# A nanobody against an ArnR1-like winged helix-turn-helix domain

A valine sat at the centre of this site, on a strand that offered both backbone hydrogen bonds and hydrophobic side chains, next to a helix bearing two aspartates. The target was an ArnR1-like winged helix-turn-helix domain-containing protein from Thermoprotei, and the binder was a 122-residue nanobody. Every structure and every gain, loss or tie described here was computed rather than measured.

Target sequence: MKKRSRISIIYDILSYIEREGGEVLATRLATATGLAYDRLVKILDELNDKNIVHMIVDERSRRVKITDKGLVLLKRIRDLKDLLKDLGIDIG

Starting nanobody: QVQLQESGGGLVQAGGSLRLSCAASGNTFNIKTMGWYRQAPGKEREFVAGIGSNGDAFYADSVKGRFTISRDNAKNTVYLQMNSLKPEDTAVYYCAVSKYYLRGGRDGYQYWGQGTQVTVSS

Predicted starting complex, target first:
Amino acid sequence: MKKRSRISIIYDILSYIEREGGEVLATRLATATGLAYDRLVKILDELNDKNIVHMIVDERSRRVKITDKGLVLLKRIRDLKDLLKDLGIDIG
Amino acid sequence: QVQLQESGGGLVQAGGSLRLSCAASGNTFNIKTMGWYRQAPGKEREFVAGIGSNGDAFYADSVKGRFTISRDNAKNTVYLQMNSLKPEDTAVYYCAVSKYYLRGGRDGYQYWGQGTQVTVSS
Repeated sequence: MKKRSRISIIYDILSYIEREGGEVLATRLATATGLAYDRLVKILDELNDKNIVHMIVDERSRRVKITDKGLVLLKRIRDLKDLLKDLGIDIG
Repeated sequence: QVQLQESGGGLVQAGGSLRLSCAASGNTFNIKTMGWYRQAPGKEREFVAGIGSNGDAFYADSVKGRFTISRDNAKNTVYLQMNSLKPEDTAVYYCAVSKYYLRGGRDGYQYWGQGTQVTVSS
């Protein structure tokens, strides 16, 4: 039972949003990342506070959109993960 | 740590107009949605209107066509132009702000003002 690092969780969140076209339902994101919904929402709220994502809330749903700042962060994490993988290092 | 200051309330005759303002101060950089609620004596607080920093405005059915919400992002100020006022519009009007983009939602406001009284006489 291997626990993901914080960086890997953020990578999984941001990369899924990017793959889905930049905006996704939070419920779908929870399923895709394997996170409990309440835990995901707390993480998204922190990312929203830092302008990495925008939370979009209506009567029936919560959606999340990745920002330009979020896309830059995603690229930097991806590049680091690729480099470390080539060296045999797994961030987790 | 957002402080909200409403102004523009008062007494007006039915059919008249008022313009409410609400200025936000403090840590305002994350404000995405600004809105107005109202509460009449003995009733629950109810949503009136909201507007996102992107300009998208949404209204309760009871005020559509009579009230107009607008905002000045540079001043972190939201306005409510209230026309064709009716006695049932009498209430304390509350400014509220959210760090989320809200699409007609009734929840998601984190900071609230103290309220300004609007009284519409028949």

Numbering runs sequentially along each chain, without an antibody scheme. All swaps were in the binder, and each mutant was compared with the template, the best design up to that point.

At the start, the binder's CDR3 lay along target strand residues H54 to D58, with Y101 and R103 making backbone hydrogen bonds and L102 resting on the central valine, V57. The binder's K99 formed salt bridges with D45 and D49 of the target helix, while Y100 spanned helix and strand. From CDR1, N30 and K32 reached the target's D49 and H54, respectively.

## R103Y

R103Y ranked far lower than the starting design. The arginine had formed a salt bridge with the target's E23, lain against I56 and D58, and paired its backbone with V57, though it sat near the like-charged R63. With tyrosine, no reliable complex emerged. A rigid, neutral ring may suit this spot less than a flexible, positive chain.

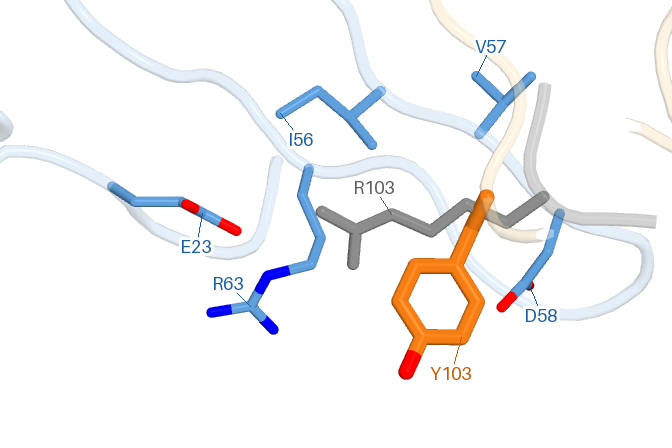
R103Y near target E23, I56, V57, D58 and R63, with the old side chain gray, the new one orange and target residues blue. These views use one predicted model apiece and draw its polar contacts as dashes; some don't hold up in repeat predictions, and the text doesn't count them.

## F29L and Y100V

With F29L and Y100V, the modelled interface deteriorated sharply. The binder's F29 had only grazed the target's D49, whereas Y100 had hydrogen-bonded to D45 and leaned on N48, M55 and V57. The mutant could not be placed with confidence. Valine's short reach and missing hydroxyl were plausible causes, but the swaps were not separated.

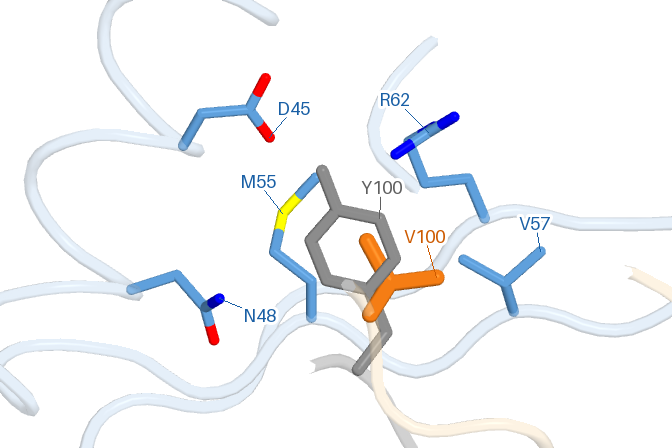
Y100V beside target D45, N48, M55, V57 and R62.

## Y101I

Y101I was more likely to bind, by the model, and became the template. Like tyrosine, isoleucine rested against the target's H54 and I56 and made backbone hydrogen bonds with M55 and V57, so the contacts did not explain the gain. Its beta-branched side chain favors an extended backbone, which may have steadied the strand pairing.

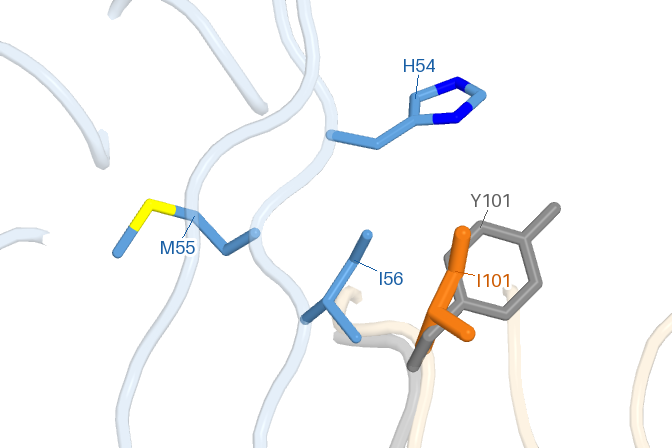
Y101I with target H54, M55 and I56.

## Y100N and I101D

The pairing of Y100N with I101D scored far below the template. The old residues had covered the target's H54 to V57, and their small, polar replacements gave no dependable pose. Losing hydrophobic cover, or bringing a negative charge to an acidic site, could have been responsible.

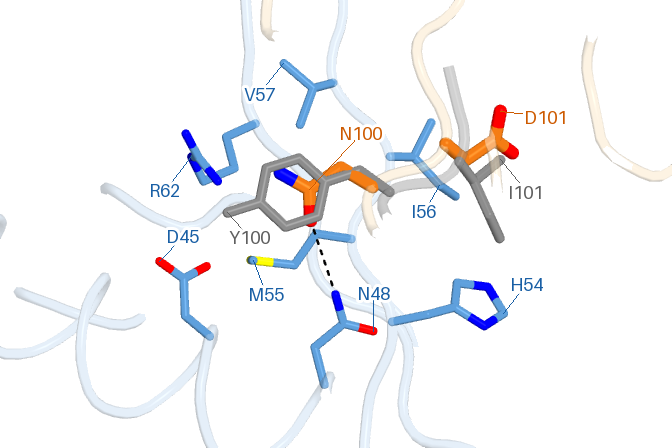
Y100N and I101D among target D45, N48, H54 to V57 and R62.

## N30S and R103Y

N30S with R103Y was expected to hurt badly. In this template, the binder's N30 had hydrogen-bonded to the backbone of target N48, and R103 had held its strand contacts and its bridge to E23. The mutant's placement was uncertain. R103Y had done similar damage alone, so little could be learned about serine.

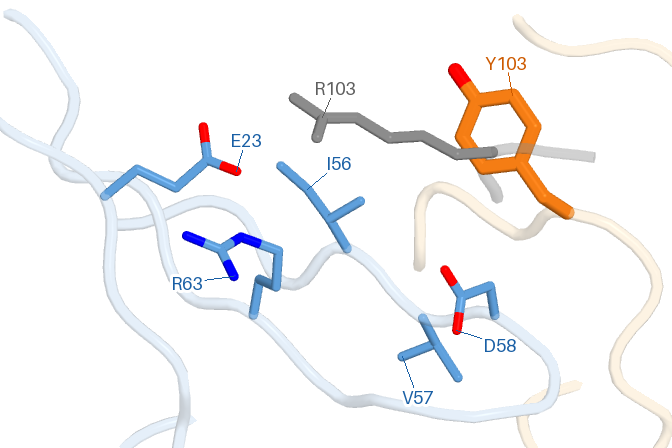
R103Y facing target E23, I56, V57, D58 and R63.

## Y100K and G105S

Combining Y100K and G105S made binding much less likely, by the model. Lysine replaced the hydrogen bond to target D45 with a salt bridge and still lay on M55 and V57, but brought positive charge near R62. S105 brushed the target's E59, where glycine had made no lasting contact. The binder also lost K32's contact with H54 and R103's bridge to E23. Either swap could have carried the cost.

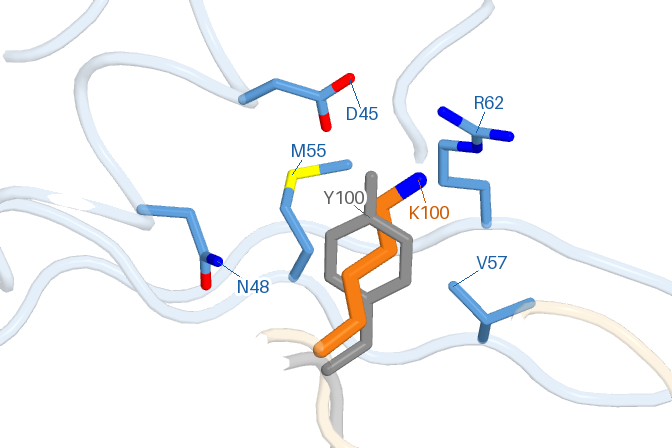
Y100K near target D45, N48, M55, V57 and R62.

## R103K and D107E

R103K with D107E ranked about level with the template, which was kept. Lysine preserved the contacts with target I56, V57 and D58, shedding both the E23 bridge and the close approach to R63. E107 skimmed V57, as aspartate had, and also R62. The E23 bridge therefore looked dispensable.

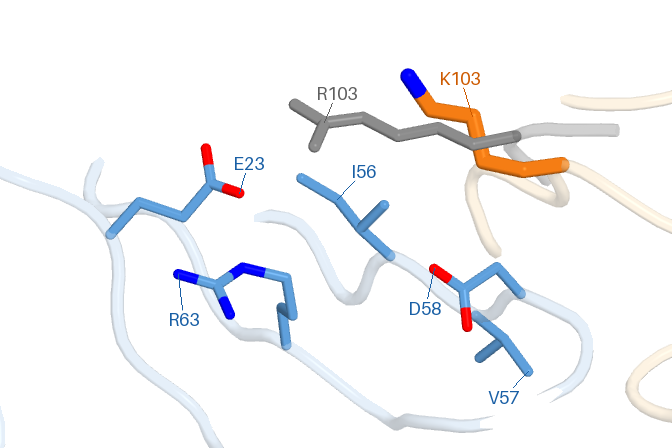
R103K alongside target E23, I56, V57, D58 and R63.

## G52Y and I101W

The mutant carrying G52Y and I101W ranked far lower. The binder's G52, in CDR2, had no persistent target contact, while I101 had sat against the target's H54 and I56. No convincing pose remained. Tryptophan may have crowded the strand, or tyrosine may have disturbed the nanobody's own loops.

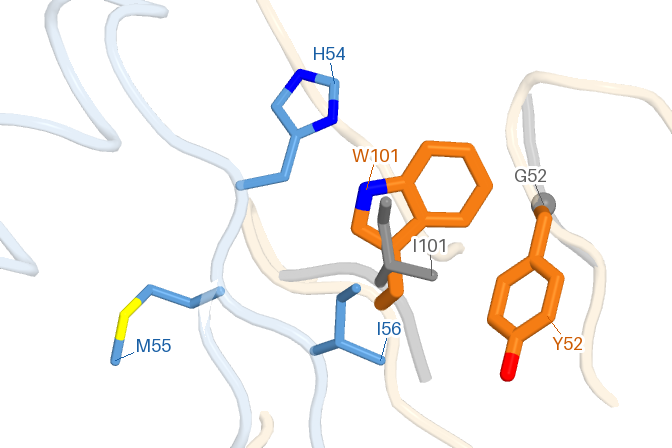
I101W and G52Y, laid onto the earlier design's pose, with target H54, M55 and I56.

## Y100L

Y100L scored far below the template. Tyrosine had hydrogen-bonded to the target's D45 while covering M55 and V57, and leucine yielded no trustworthy complex. Because this swap came alone, it suggested that hydrophobicity was insufficient here without the ring, the hydroxyl or both.

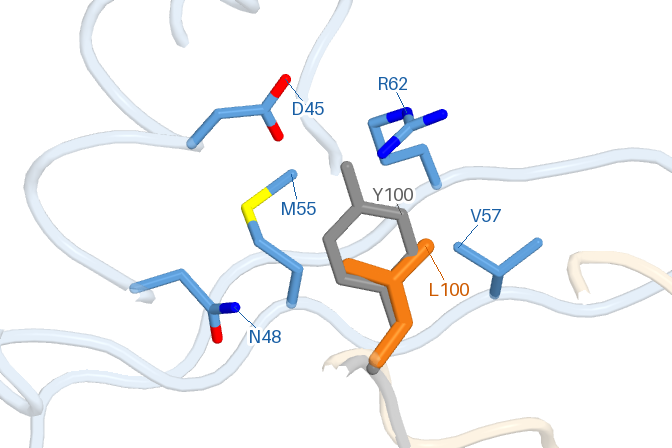
Y100L amid target D45, N48, M55, V57 and R62.

## G104P and R106G

The modelled interface improved with G104P and R106G, and both were carried forward. Neither old residue had touched the target consistently. Now P104 and G106 lightly met the target's D58 and E59, G106 also reached V57, and R103 gave up its bridge to E23. Proline's rigidity and glycine's freedom may have reshaped the turn favorably, though neither could be credited separately.

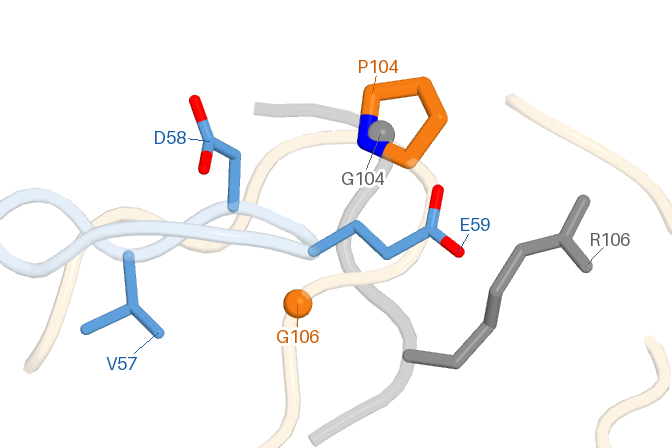
R106G and G104P next to target V57, D58 and E59.

## D107Y

D107Y left the predicted chance of binding about unchanged and was not adopted. Aspartate had grazed the target's V57, and tyrosine grazed D58 as well. The binder's K99 gained a bridge to D49 and Y100 a contact with N48, without evident benefit. Position 107 appeared peripheral and tolerant.

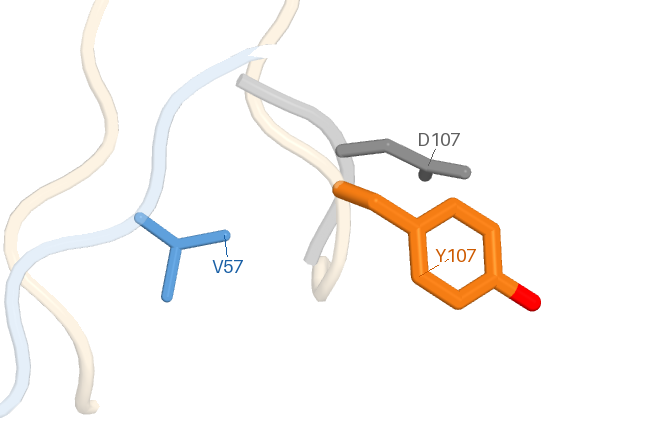
D107Y close to target V57.

## G105E

G105E was expected to hurt substantially. Glycine had lain lightly against the target's D58 and E59, while glutamate only brushed E59. Repulsion from these acids was a plausible cause. So was a need for glycine in the turn, which would also fit the earlier mutant containing G105S.

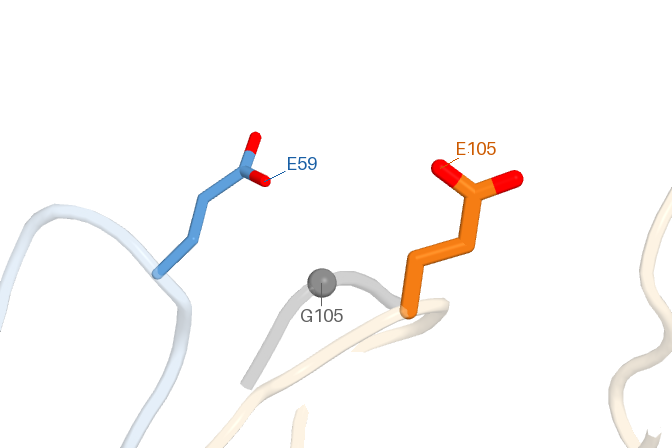
G105E by target E59.

## Y100N and I101N

Together, Y100N and I101N ranked far below the template. The old pair had contacted the target's D45 and H54 to V57, and the asparagines produced no credible pose. With no charge added this time, the loss of large, nonpolar surfaces seemed a likelier common explanation.

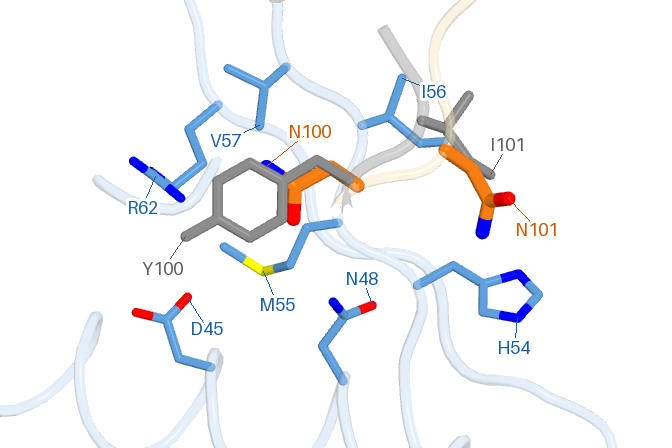
Y100N and I101N with target D45, N48, H54 to V57 and R62.

## F29N and I101M

Under F29N and I101M, the modelled interface deteriorated greatly. N29 turned a faint contact with target D49 into a hydrogen bond, and methionine kept isoleucine's strand contacts. The binder's K99 gained a bridge to D49 and Y100 reached R62, while N30 lost its bond to N48. These changes did not account for so large a drop. Removing phenylalanine may have loosened CDR1, or methionine may have supported the strand less well.

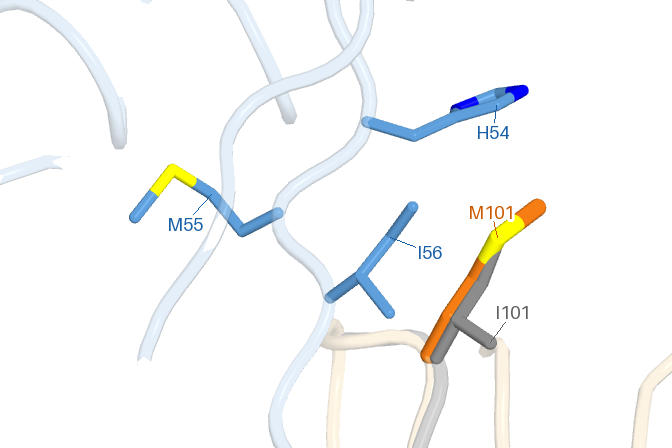
I101M against target H54, M55 and I56.

## N30S and G106R

N30S with G106R scored below the template. Serine lost the hydrogen bond to the target's N48 backbone, and the restored arginine lost glycine's light contacts with V57 to E59. The binder gained salt bridges from K99 to D45 and D49 and from R103 to E23. However, Y100, L102 and R103 stopped nestling against D45, V57 and D58, respectively. Close packing may have mattered more than the added charge pairs.

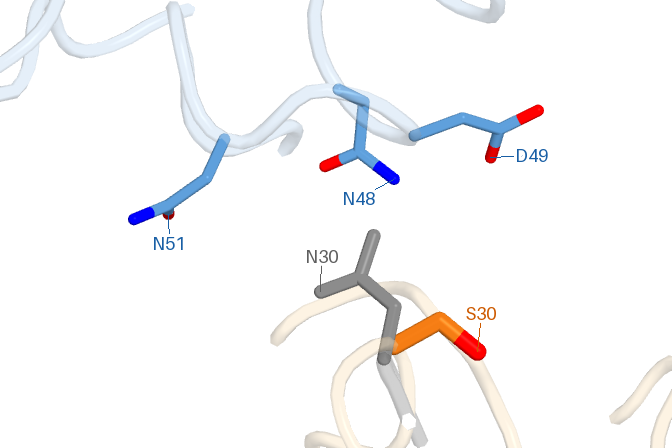
N30S near target N48, D49 and N51.

## Y100N

Y100N alone was much less likely to bind, by the model. Tyrosine had bonded to the target's D45 and covered M55 and V57, whereas asparagine left the pose unresolved. It could donate a hydrogen bond but was probably too short to span helix and strand. This swap by itself could explain both earlier losses that included it.

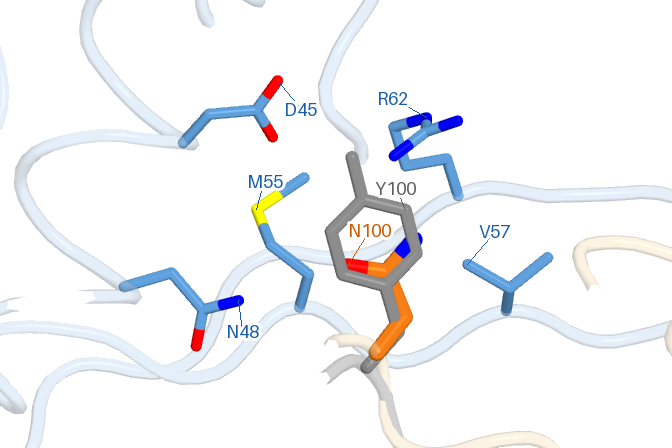
Y100N among target D45, N48, M55, V57 and R62.

## N30Q and L102I

N30Q with L102I ranked higher and became the template. Glutamine dropped the bond to the target's N48 backbone and found no stable replacement, while isoleucine rested on V57 as leucine had. The binder's K99 gained salt bridges to D45 and D49 and settled against D49. Another beta-branched residue may have firmed up the strand, but neither swap was isolated.

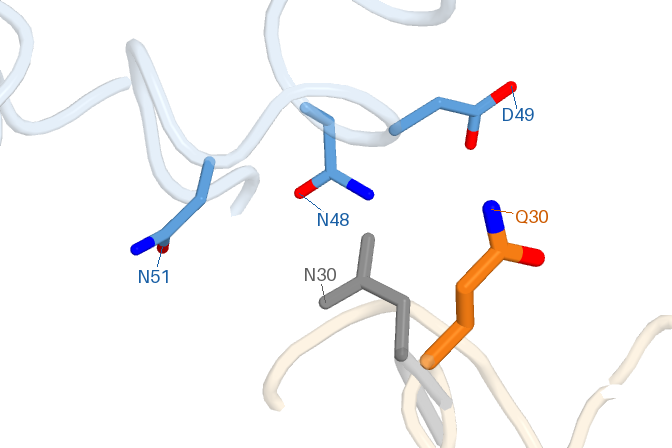
N30Q beside target N48, D49 and N51.

## What this target wants from a binder

The best design overall carried N30Q, Y101I, L102I, G104P and R106G. It ranked far above the start, with a confidently predicted interface.

Final nanobody: QVQLQESGGGLVQAGGSLRLSCAASGNTFQIKTMGWYRQAPGKEREFVAGIGSNGDAFYADSVKGRFTISRDNAKNTVYLQMNSLKPEDTAVYYCAVSKYIIRPGGDGYQYWGQGTQVTVSS

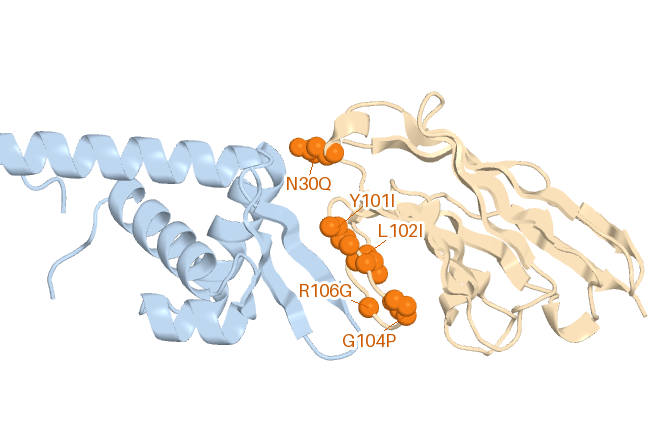
The final complex, with the target pale blue, the binder pale orange and side chains that differ from the start as orange spheres.

The predictions favored an interface carried by binder positions 99 to 103. K99, never varied, supplied a positive charge to the target's D45 and D49 and a backbone hydrogen bond to N48. Position 100 favored tyrosine, bonding to D45 while covering N48, M55 and V57. Isoleucine suited 101, against H54 and I56, and the best design also had it at 102, against V57. Position 103 favored a long, flexible, positive side chain over I56 and D58. The backbones of 101 and 103 paired with the target strand.

Beyond that stretch, the predictions favored P104, G105 and G106 together, and tolerated change at 107. They argued against replacing Y100, putting tyrosine at 103 or placing an acid at 105. Swapping F29 or G52, or using tryptophan, methionine or small polar residues at 101, also looked risky, though only paired swaps tested these. Neither the E23 bridge nor the hydrogen bond from binder position 30 appeared necessary, and extra salt bridges alone did not assure better predicted binding.